# Fitting a helical minibinder to a Paenibacillus aspartyl protease

The surface this binder covered on an aspartyl protease from Paenibacillus was a patchwork of a short helix, a loop with neighbouring phenylalanines, several strands and a second loop. It offered both hydrophobic side chains to rest against and backbone groups available for hydrogen bonding.

Target sequence, which may be one domain of the protein: MKIDYINGLLQTSITITYKGKSIVIDKLVIDTGASHSLLSADIVSLIDVFFENSDEIVNSYGIGGEESSYRKMFQRVQLGDFEILNFKLDIGALHEHLDIHGLIGLDLLIAANMIIDLNKLAIYPAIIN

Starting binder, 63 residues long: SLERFVRNRSILLGKLESGQIDAKQAFDGLDIIIRQNAPGFTDEELRAMKQSVEEEIRRIASQ

Folding the sequences together gives this model.
Amino acid sequence: MKIDYINGLLQTSITITYKGKSIVIDKLVIDTGASHSLLSADIVSLIDVFFENSDEIVNSYGIGGEESSYRKMFQRVQLGDFEILNFKLDIGALHEHLDIHGLIGLDLLIAANMIIDLNKLAIYPAIIN
Amino acid sequence: SLERFVRNRSILLGKLESGQIDAKQAFDGLDIIIRQNAPGFTDEELRAMKQSVEEEIRRIASQ
Repeated sequence: MKIDYINGLLQTSITITYKGKSIVIDKLVIDTGASHSLLSADIVSLIDVFFENSDEIVNSYGIGGEESSYRKMFQRVQLGDFEILNFKLDIGALHEHLDIHGLIGLDLLIAANMIIDLNKLAIYPAIIN
Repeated sequence: SLERFVRNRSILLGKLESGQIDAKQAFDGLDIIIRQNAPGFTDEELRAMKQSVEEEIRRIASQ
């Protein structure tokens, strides 16, 4: 799939499904330096993703230092033509001066077997047979 | 909604009291909770709600 190079950042979108509700989240920065993907708490609340007692609170590093997030199971995560079922993503507060909605980290990129092609500005799966 | 905020506050403070999270994680979690429960409250109400829980976090962390 094609990816965007906007304001010095590689950006794309995913579709997530939580308890039968789906939303497309855009302005996700591709960040191979992030071990875990992170989604905006504000945006996921639009499909009723909220903090609950069973949710694990985890640490991550970001702009402004170490930040904490909570981890949520999604029924479906779709990145281009790839879908991943029952996949955990981190939910956090993003600083309002950042005009992004989250990060696509190594957890999702590796799970989807992605190649990041900087020449074509595209991500696509590695062909493994 | 106020009901969800009260529930989220209890969960967060409970995790702090039990030692599952530290004070920094509790402050970060509060920011998330405030953002997710903001609809229906004024900025002044949200500020007061946040300050109230911050005082509880500090009290628990000092024990």

All structures and binding changes described here came from computational prediction, and none was observed in an experiment.

In the starting model, the binder's first helix ran along the target loop from Phe50 to Asn53. Its second helix crossed the target strands around Asn59 and Ser68 and reached the target's Ala41 and Asp42. In each round, a script made an edit to the parent sequence, meaning the best design up to that point.

## The third helix and the side facing the target's strands

In round 1, S52F left predicted binding to the target essentially unchanged. Binder position 52 lay in the third helix, where neither serine nor phenylalanine made lasting contact with the target. An aromatic ring generally needs a surface to bury itself against, and this one apparently found none. The edit was not kept.

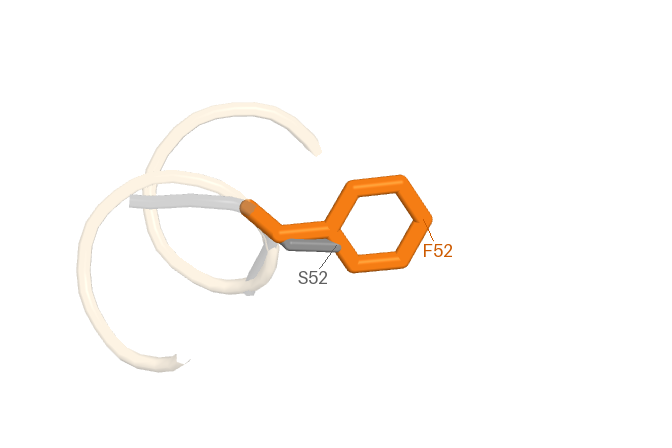
Close-up of S52F, with the old side chain gray and the new one orange; target residues are blue in these close-ups, but none is near enough to be drawn here. Each close-up shows one of several predicted models, with close polar atoms joined by dashes; a bond that most other predictions lack is treated as absent in the text.

For round 2, our model estimated that I21R diminished binding sharply. The binder's Ile21, in the loop between the first two helices, had rested against the target's Ile57. With arginine there, the binder could not be placed reliably, so its new contacts were unknown. Putting a long, charged side chain beside a hydrophobic partner was a plausible cause, and isoleucine stayed.

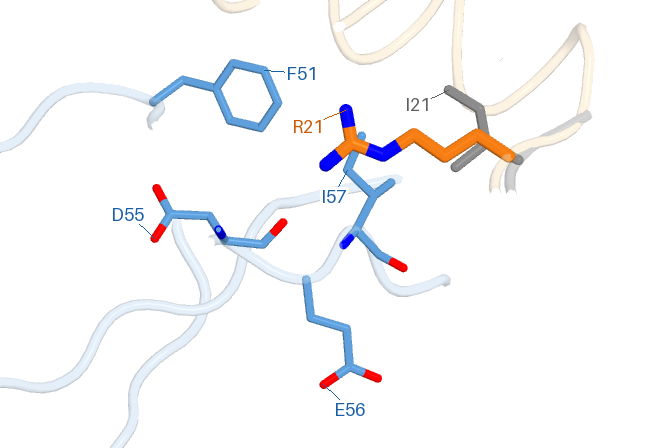
I21R, with the variant laid onto the earlier design's pose, beside target residues Phe51, Asp55, Glu56 and Ile57.

Computationally, the binder carrying D28Q in round 3 bound comparably to the parent sequence. Asp28, in the binder's second helix, had touched the target's Ser68 and hydrogen-bonded to its backbone and side chain. Glutamine preserved these interactions and also reached the target's Glu67. Elsewhere, binder Lys15 gained a hydrogen bond to the backbone of target Asp55, while binder Lys24 lost its bond to the backbone of target Glu66. This suggested that hydrogen bonding mattered more than negative charge at position 28. The edit was not carried forward.

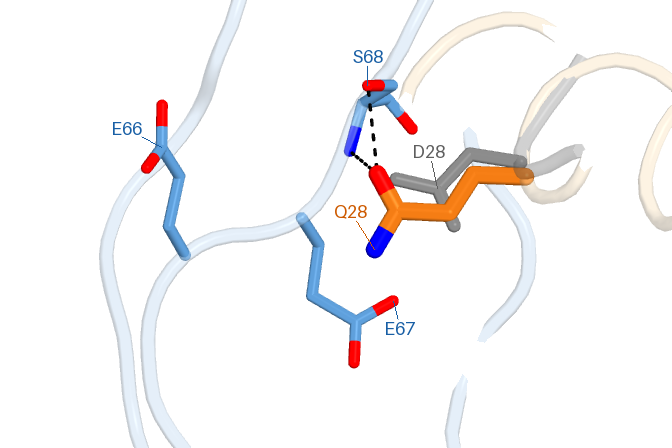
D28Q alongside target residues Glu66, Glu67 and Ser68.

Against the target, the I21M form in round 4 was predicted to perform far worse than the parent sequence. Where the binder's isoleucine had met target Ile57, methionine gave no dependable bound arrangement to inspect. Since methionine is also hydrophobic, charge alone could not explain the losses at this position. Taken with I21R, the result pointed to a preference for isoleucine's compact, branched shape over a longer, flexible chain. Ile21 was retained.

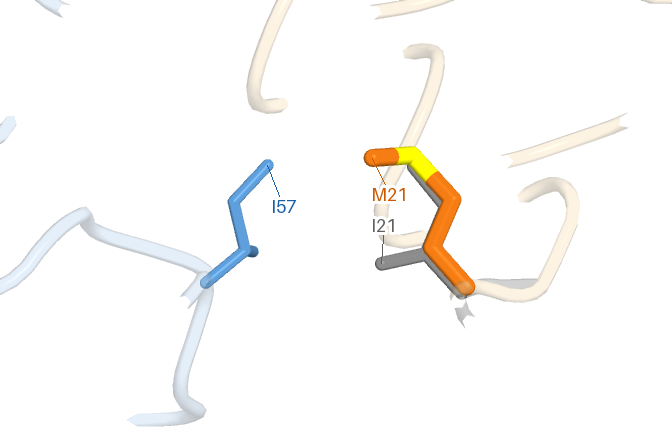
I21M next to the target's Ile57.

K24R, applied in round 5, yielded a binder modelled as equivalent to the parent sequence. Lys24, in the binder's second helix, had lain against target Glu66 and hydrogen-bonded to its backbone. Arginine instead formed a salt bridge with Glu66 and hydrogen bonds to the target's Asn59 and Ser68, and binder Lys15 picked up the backbone of target Asp55. Polar groups must give up water to pair with each other, which may be why the richer network brought no clear gain. Lysine stayed.

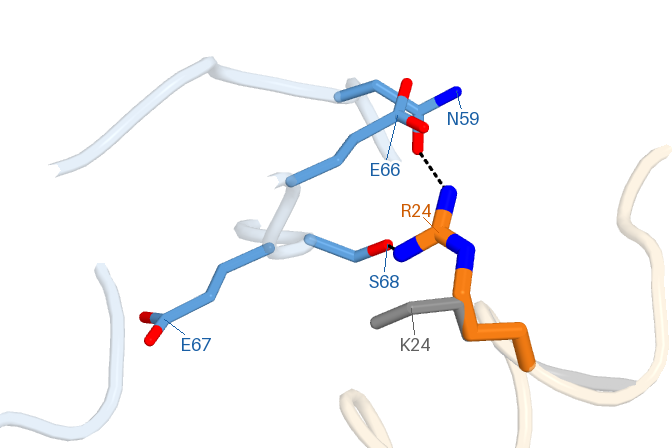
K24R with target residues Asn59, Glu66, Glu67 and Ser68.

In round 6, Q25I weakened predicted binding and was dropped. The binder's Gln25, also in the second helix, had hydrogen-bonded to target Asn59 and sat against both it and Ser68. The variant's placement was too uncertain for its contacts to be read. Isoleucine's side chain cannot form hydrogen bonds, so it probably suited these polar neighbours less well.

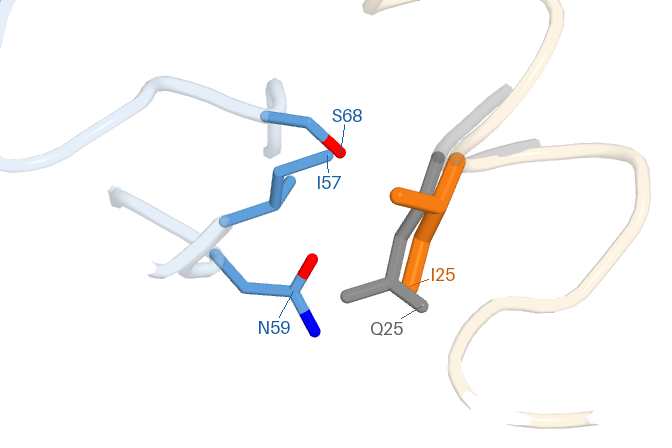
Q25I near target residues Ile57, Asn59 and Ser68.

## The target's Phe51 loop and binder positions outside the interface

For round 7, our model estimated that S52D boosted binding. Neither serine nor aspartate at this third-helix position of the binder held a contact with the target. The hydrogen bonds from binder Lys24 to the target's Glu66 backbone and from binder Gln25 to target Asn59 actually disappeared, so the contacts did not explain the gain. An effect of the added negative charge was conceivable, given that uncharged phenylalanine had made no difference, but that remained a guess. S52D became part of the parent sequence.

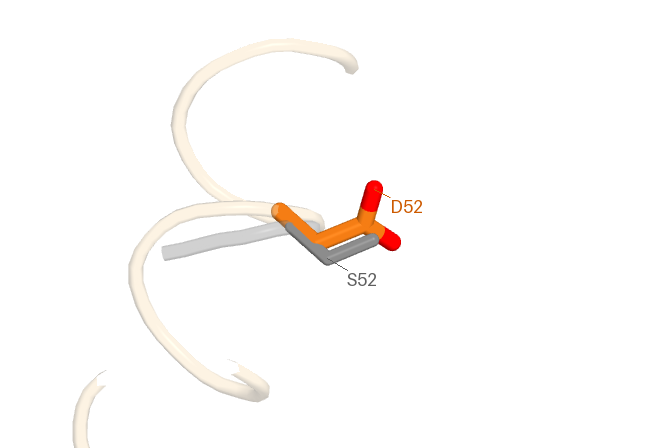
S52D, with no target residue close enough to be drawn.

Computationally, the binder carrying N8Q in round 8 bound unfavorably compared with the new parent sequence. Asn8, in the binder's first helix, had hydrogen-bonded to the backbone of target Phe51 while nestling against that residue. Glutamine kept the bond but lost the packing. Its extra methylene seemed to make it too long to do both jobs, and asparagine was retained.

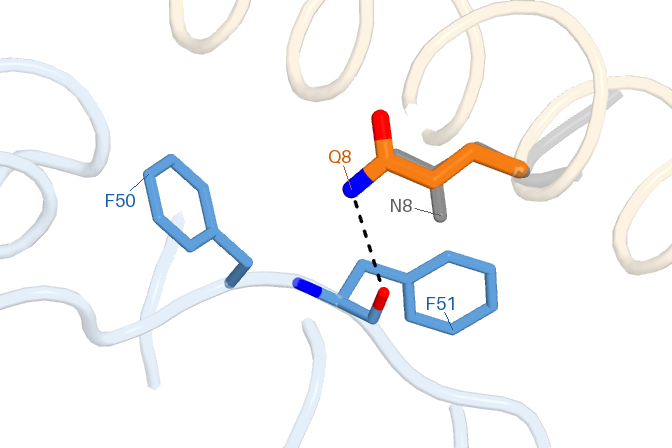
N8Q beside the target's Phe50 and Phe51.

The K15R form in round 9 performed far worse than the parent sequence in the prediction. In that parent, Lys15 of the binder's first helix leaned on target Phe51 and hydrogen-bonded to the target backbone at Asn53 and Asp55. No trustworthy bound structure emerged for arginine. Because the charge was conserved, geometry was the likelier problem: a broad, flat guanidinium group may not have fitted where lysine's small ammonium group met the loop. The edit was discarded.

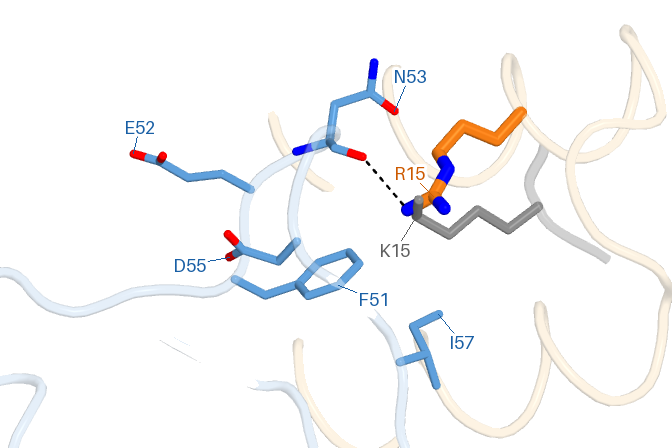
K15R with target residues Phe51, Glu52, Asn53, Asp55 and Ile57.

V6L, applied in round 10, yielded a binder with about the same computed binding as the parent sequence. Although binder position 6 belonged to the first helix, neither valine nor leucine there engaged the target in a sustained way. A mild hydrophobic swap outside the contact face presumably had little to act on, and it was not adopted.

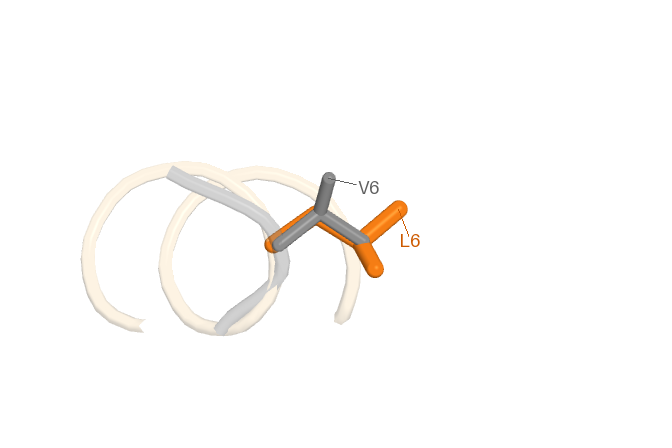
V6L, with no target residue near enough to appear.

In round 11, I11L greatly weakened predicted binding. Ile11, in the binder's first helix, had fitted against the target's Phe51, Glu52 and Asn53. Leucine still met Glu52 and Asn53 but no longer touched Phe51. The two side chains are isomers that branch at different carbons, and moving the branch appeared to remove hydrophobic surface from where the phenylalanine could use it. Isoleucine stayed.

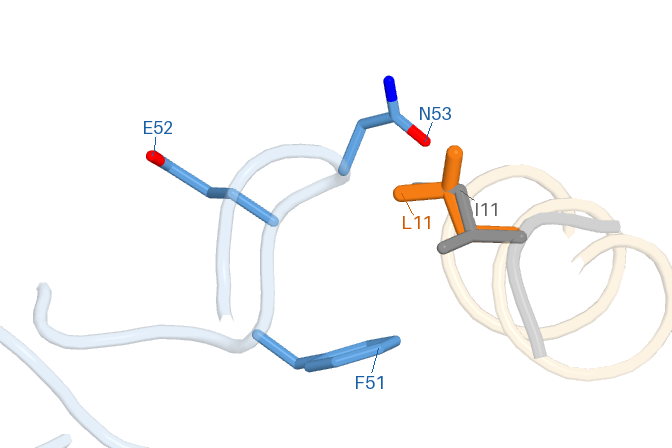
I11L beside target residues Phe51, Glu52 and Asn53.

For round 12, our model estimated that G40A diminished binding. Binder Gly40 sat in the loop after the second helix, and neither it nor alanine had a persistent partner on the target. Binder Lys24 regained its hydrogen bond to the target's Glu66 backbone, which did not account for a loss. Glycine can adopt backbone angles that strain other residues, so alanine may have disturbed the turn. The edit was set aside.

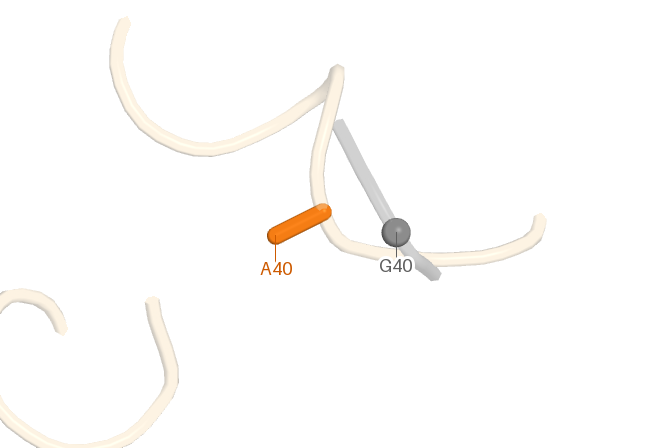
G40A, with no target residue within drawing range.

## Along the second helix

Computationally, the binder carrying R35E in round 13 bound very unfavorably compared with the parent sequence. The binder's Arg35 had formed a salt bridge with target Asp42, lain against target Ala93 and hydrogen-bonded to the backbone of target Leu94. The glutamate variant could not be positioned with any certainty. Reversing the charge would be expected to turn attraction to Asp42 into repulsion and to remove a hydrogen-bond donor. Arginine was kept.

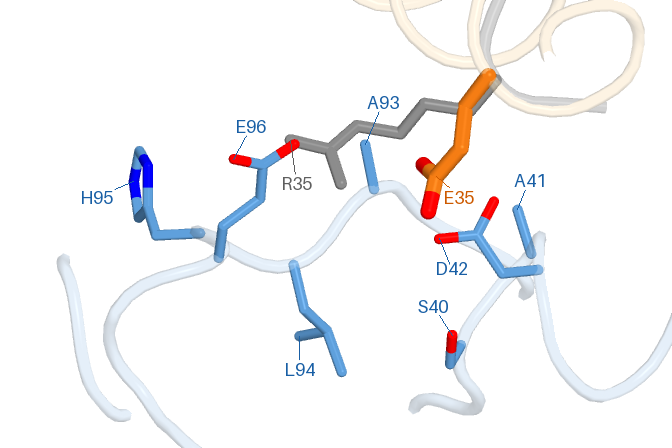
R35E, with the variant laid onto the earlier design's pose, among target residues including Asp42, Ala93, Leu94 and Glu96.

Against the target, the G29V form in round 14 was predicted to perform far better than the parent sequence. Gly29, midway along the binder's second helix, had made no stable target contact, whereas valine reached the target's Phe51 and Ile57. The hydrogen bonds from binder Lys24 to the target's Glu66 backbone and from binder Gln25 to target Asn59 also returned, although binder Ile32 lost touch with target Ser69.

The likeliest reading was that valine filled a gap between hydrophobic target residues that the binder already approached from other directions. Replacing a flexible glycine may also have steadied the helix. G29V joined S52D in the parent sequence.

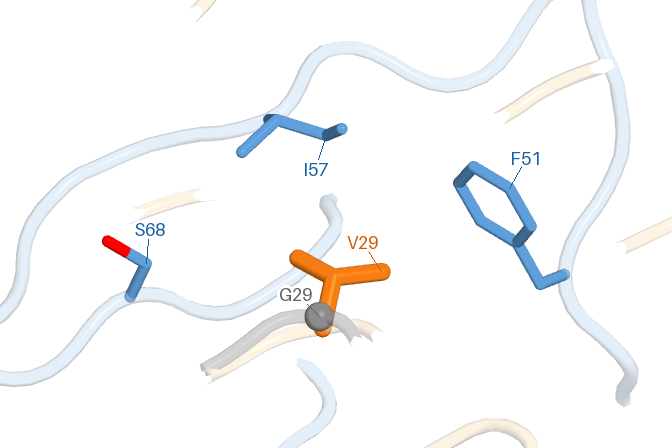
G29V with target residues Phe51, Ile57 and Ser68.

Q36F, applied to this binder in round 15, yielded a much looser predicted binder. Gln36, near the end of the binder's second helix, had hydrogen-bonded to the target backbone at Ala41, Val49 and Phe51 and to the side chain of target Tyr70, while fitting against Ala41, Phe50 and Tyr70. Phenylalanine touched the target's Ala41, Ser45, Val49, Phe50, Phe51 and Tyr70, and binder Arg35 gained packing against target Asp42, but the hydrogen bonds from position 36 were gone. Despite its aromatic lining, this pocket seemed to need an amide, since a ring would cover its polar groups without satisfying them. Glutamine stayed.

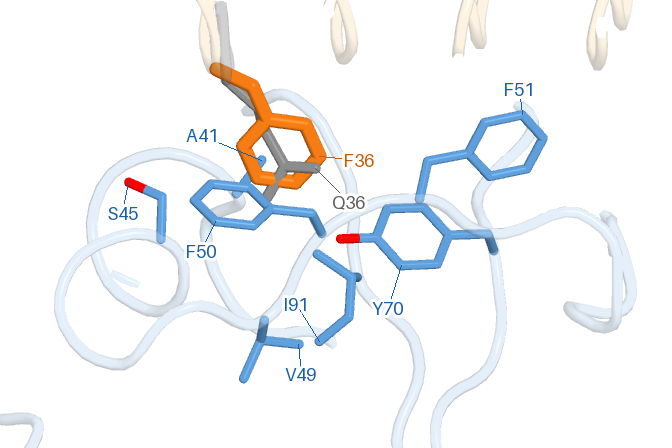
Q36F among target residues Ala41, Ser45, Val49, Phe50, Phe51, Tyr70 and Ile91.

## The binder's C-terminal end and the first-helix contact face

In round 16, S62A left modelled binding about where it was. Binder position 62 lay at the end of the third helix, with no regular target contact as either serine or alanine. Binder Ile11 lost its contact with target Glu52 at no evident cost, hinting that this was a less important part of its role. The parent sequence was unchanged.

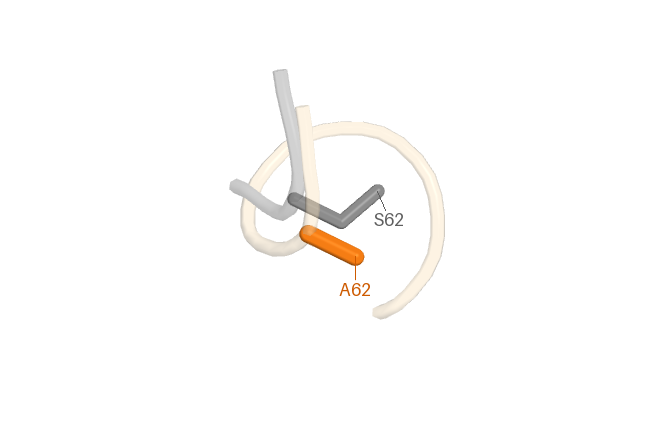
S62A, with no target residue close enough to be shown.

For round 17, our model estimated that I11L, now made in the parent sequence containing Val29, diminished binding. As in round 11, binder Ile11 had touched the target's Phe51, Glu52 and Asn53, and leucine let go of Phe51. The penalty was clear, though smaller than before. The binder's Val29 may have cushioned the loss through its own contact with Phe51, but it did not make isoleucine dispensable, and the edit was again rejected.

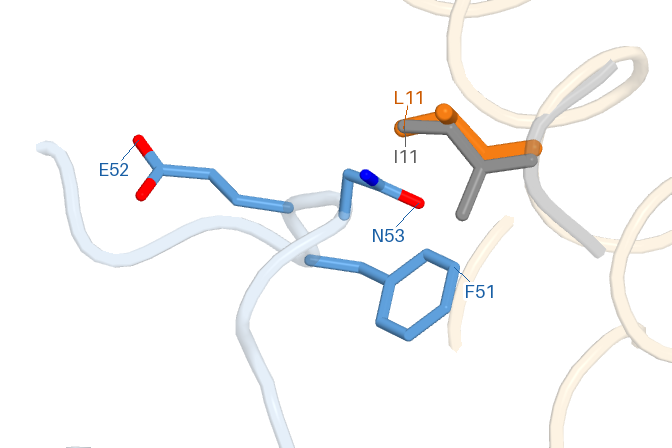
I11L in round 17, with target residues Phe51, Glu52 and Asn53.

## The interface as a whole

The best design overall carried G29V/S52D. It was predicted to bind far better than the starting design, and its interface was modelled with confidence.

Final binder sequence: SLERFVRNRSILLGKLESGQIDAKQAFDVLDIIIRQNAPGFTDEELRAMKQDVEEEIRRIASQ

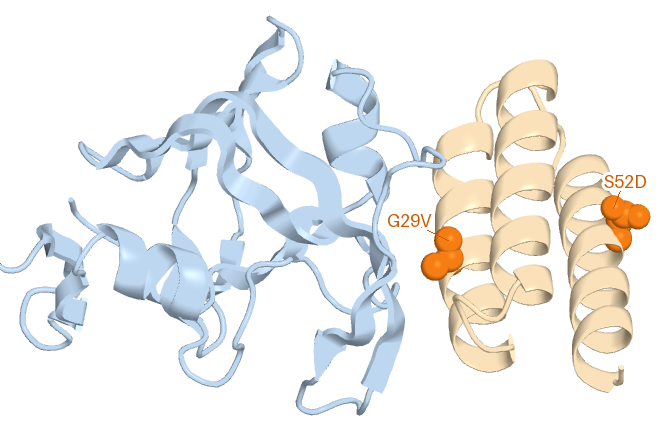
The whole final complex, with the target pale blue, the binder pale orange and the side chains that differ from the start, Val29 and Asp52, as orange spheres.

The predictions favored a close hydrophobic fit around the target's Phe51 and Ile57. On the binder, that meant Ile11 against Phe51, Ile21 against Ile57 and a small branched residue, Val29, touching both. Binder Ile33 also met Phe51, Ile32 covered the target's Tyr70, Gly92 and Ala93, and Arg4 lay against target Phe50, although these positions were never varied.

Around that core, the predictions favored polar side chains of the appropriate length, many of them bonding to the target's backbone. These were the binder's short amide Asn8 and its Lys15 along the Phe51 loop, Gln25 facing target Asn59, positively charged Arg35 beside target Asp42, and Gln36 in the pocket by target Tyr70. Binder position 24 accepted lysine or arginine, and position 28 accepted aspartate or glutamine. Away from the interface, aspartate at binder position 52 and glycine at 40 were preferred, for reasons the contacts did not reveal.

The edits to avoid, by these predictions, were hydrophobic replacements for the binder's hydrogen-bonding glutamines, a negative charge at position 35 and long, flexible side chains at position 21. Even N8Q, I11L and K15R, which looked conservative, lowered predicted binding, so the target's Phe51 loop appeared to select for a side chain's exact shape as well as its chemical class.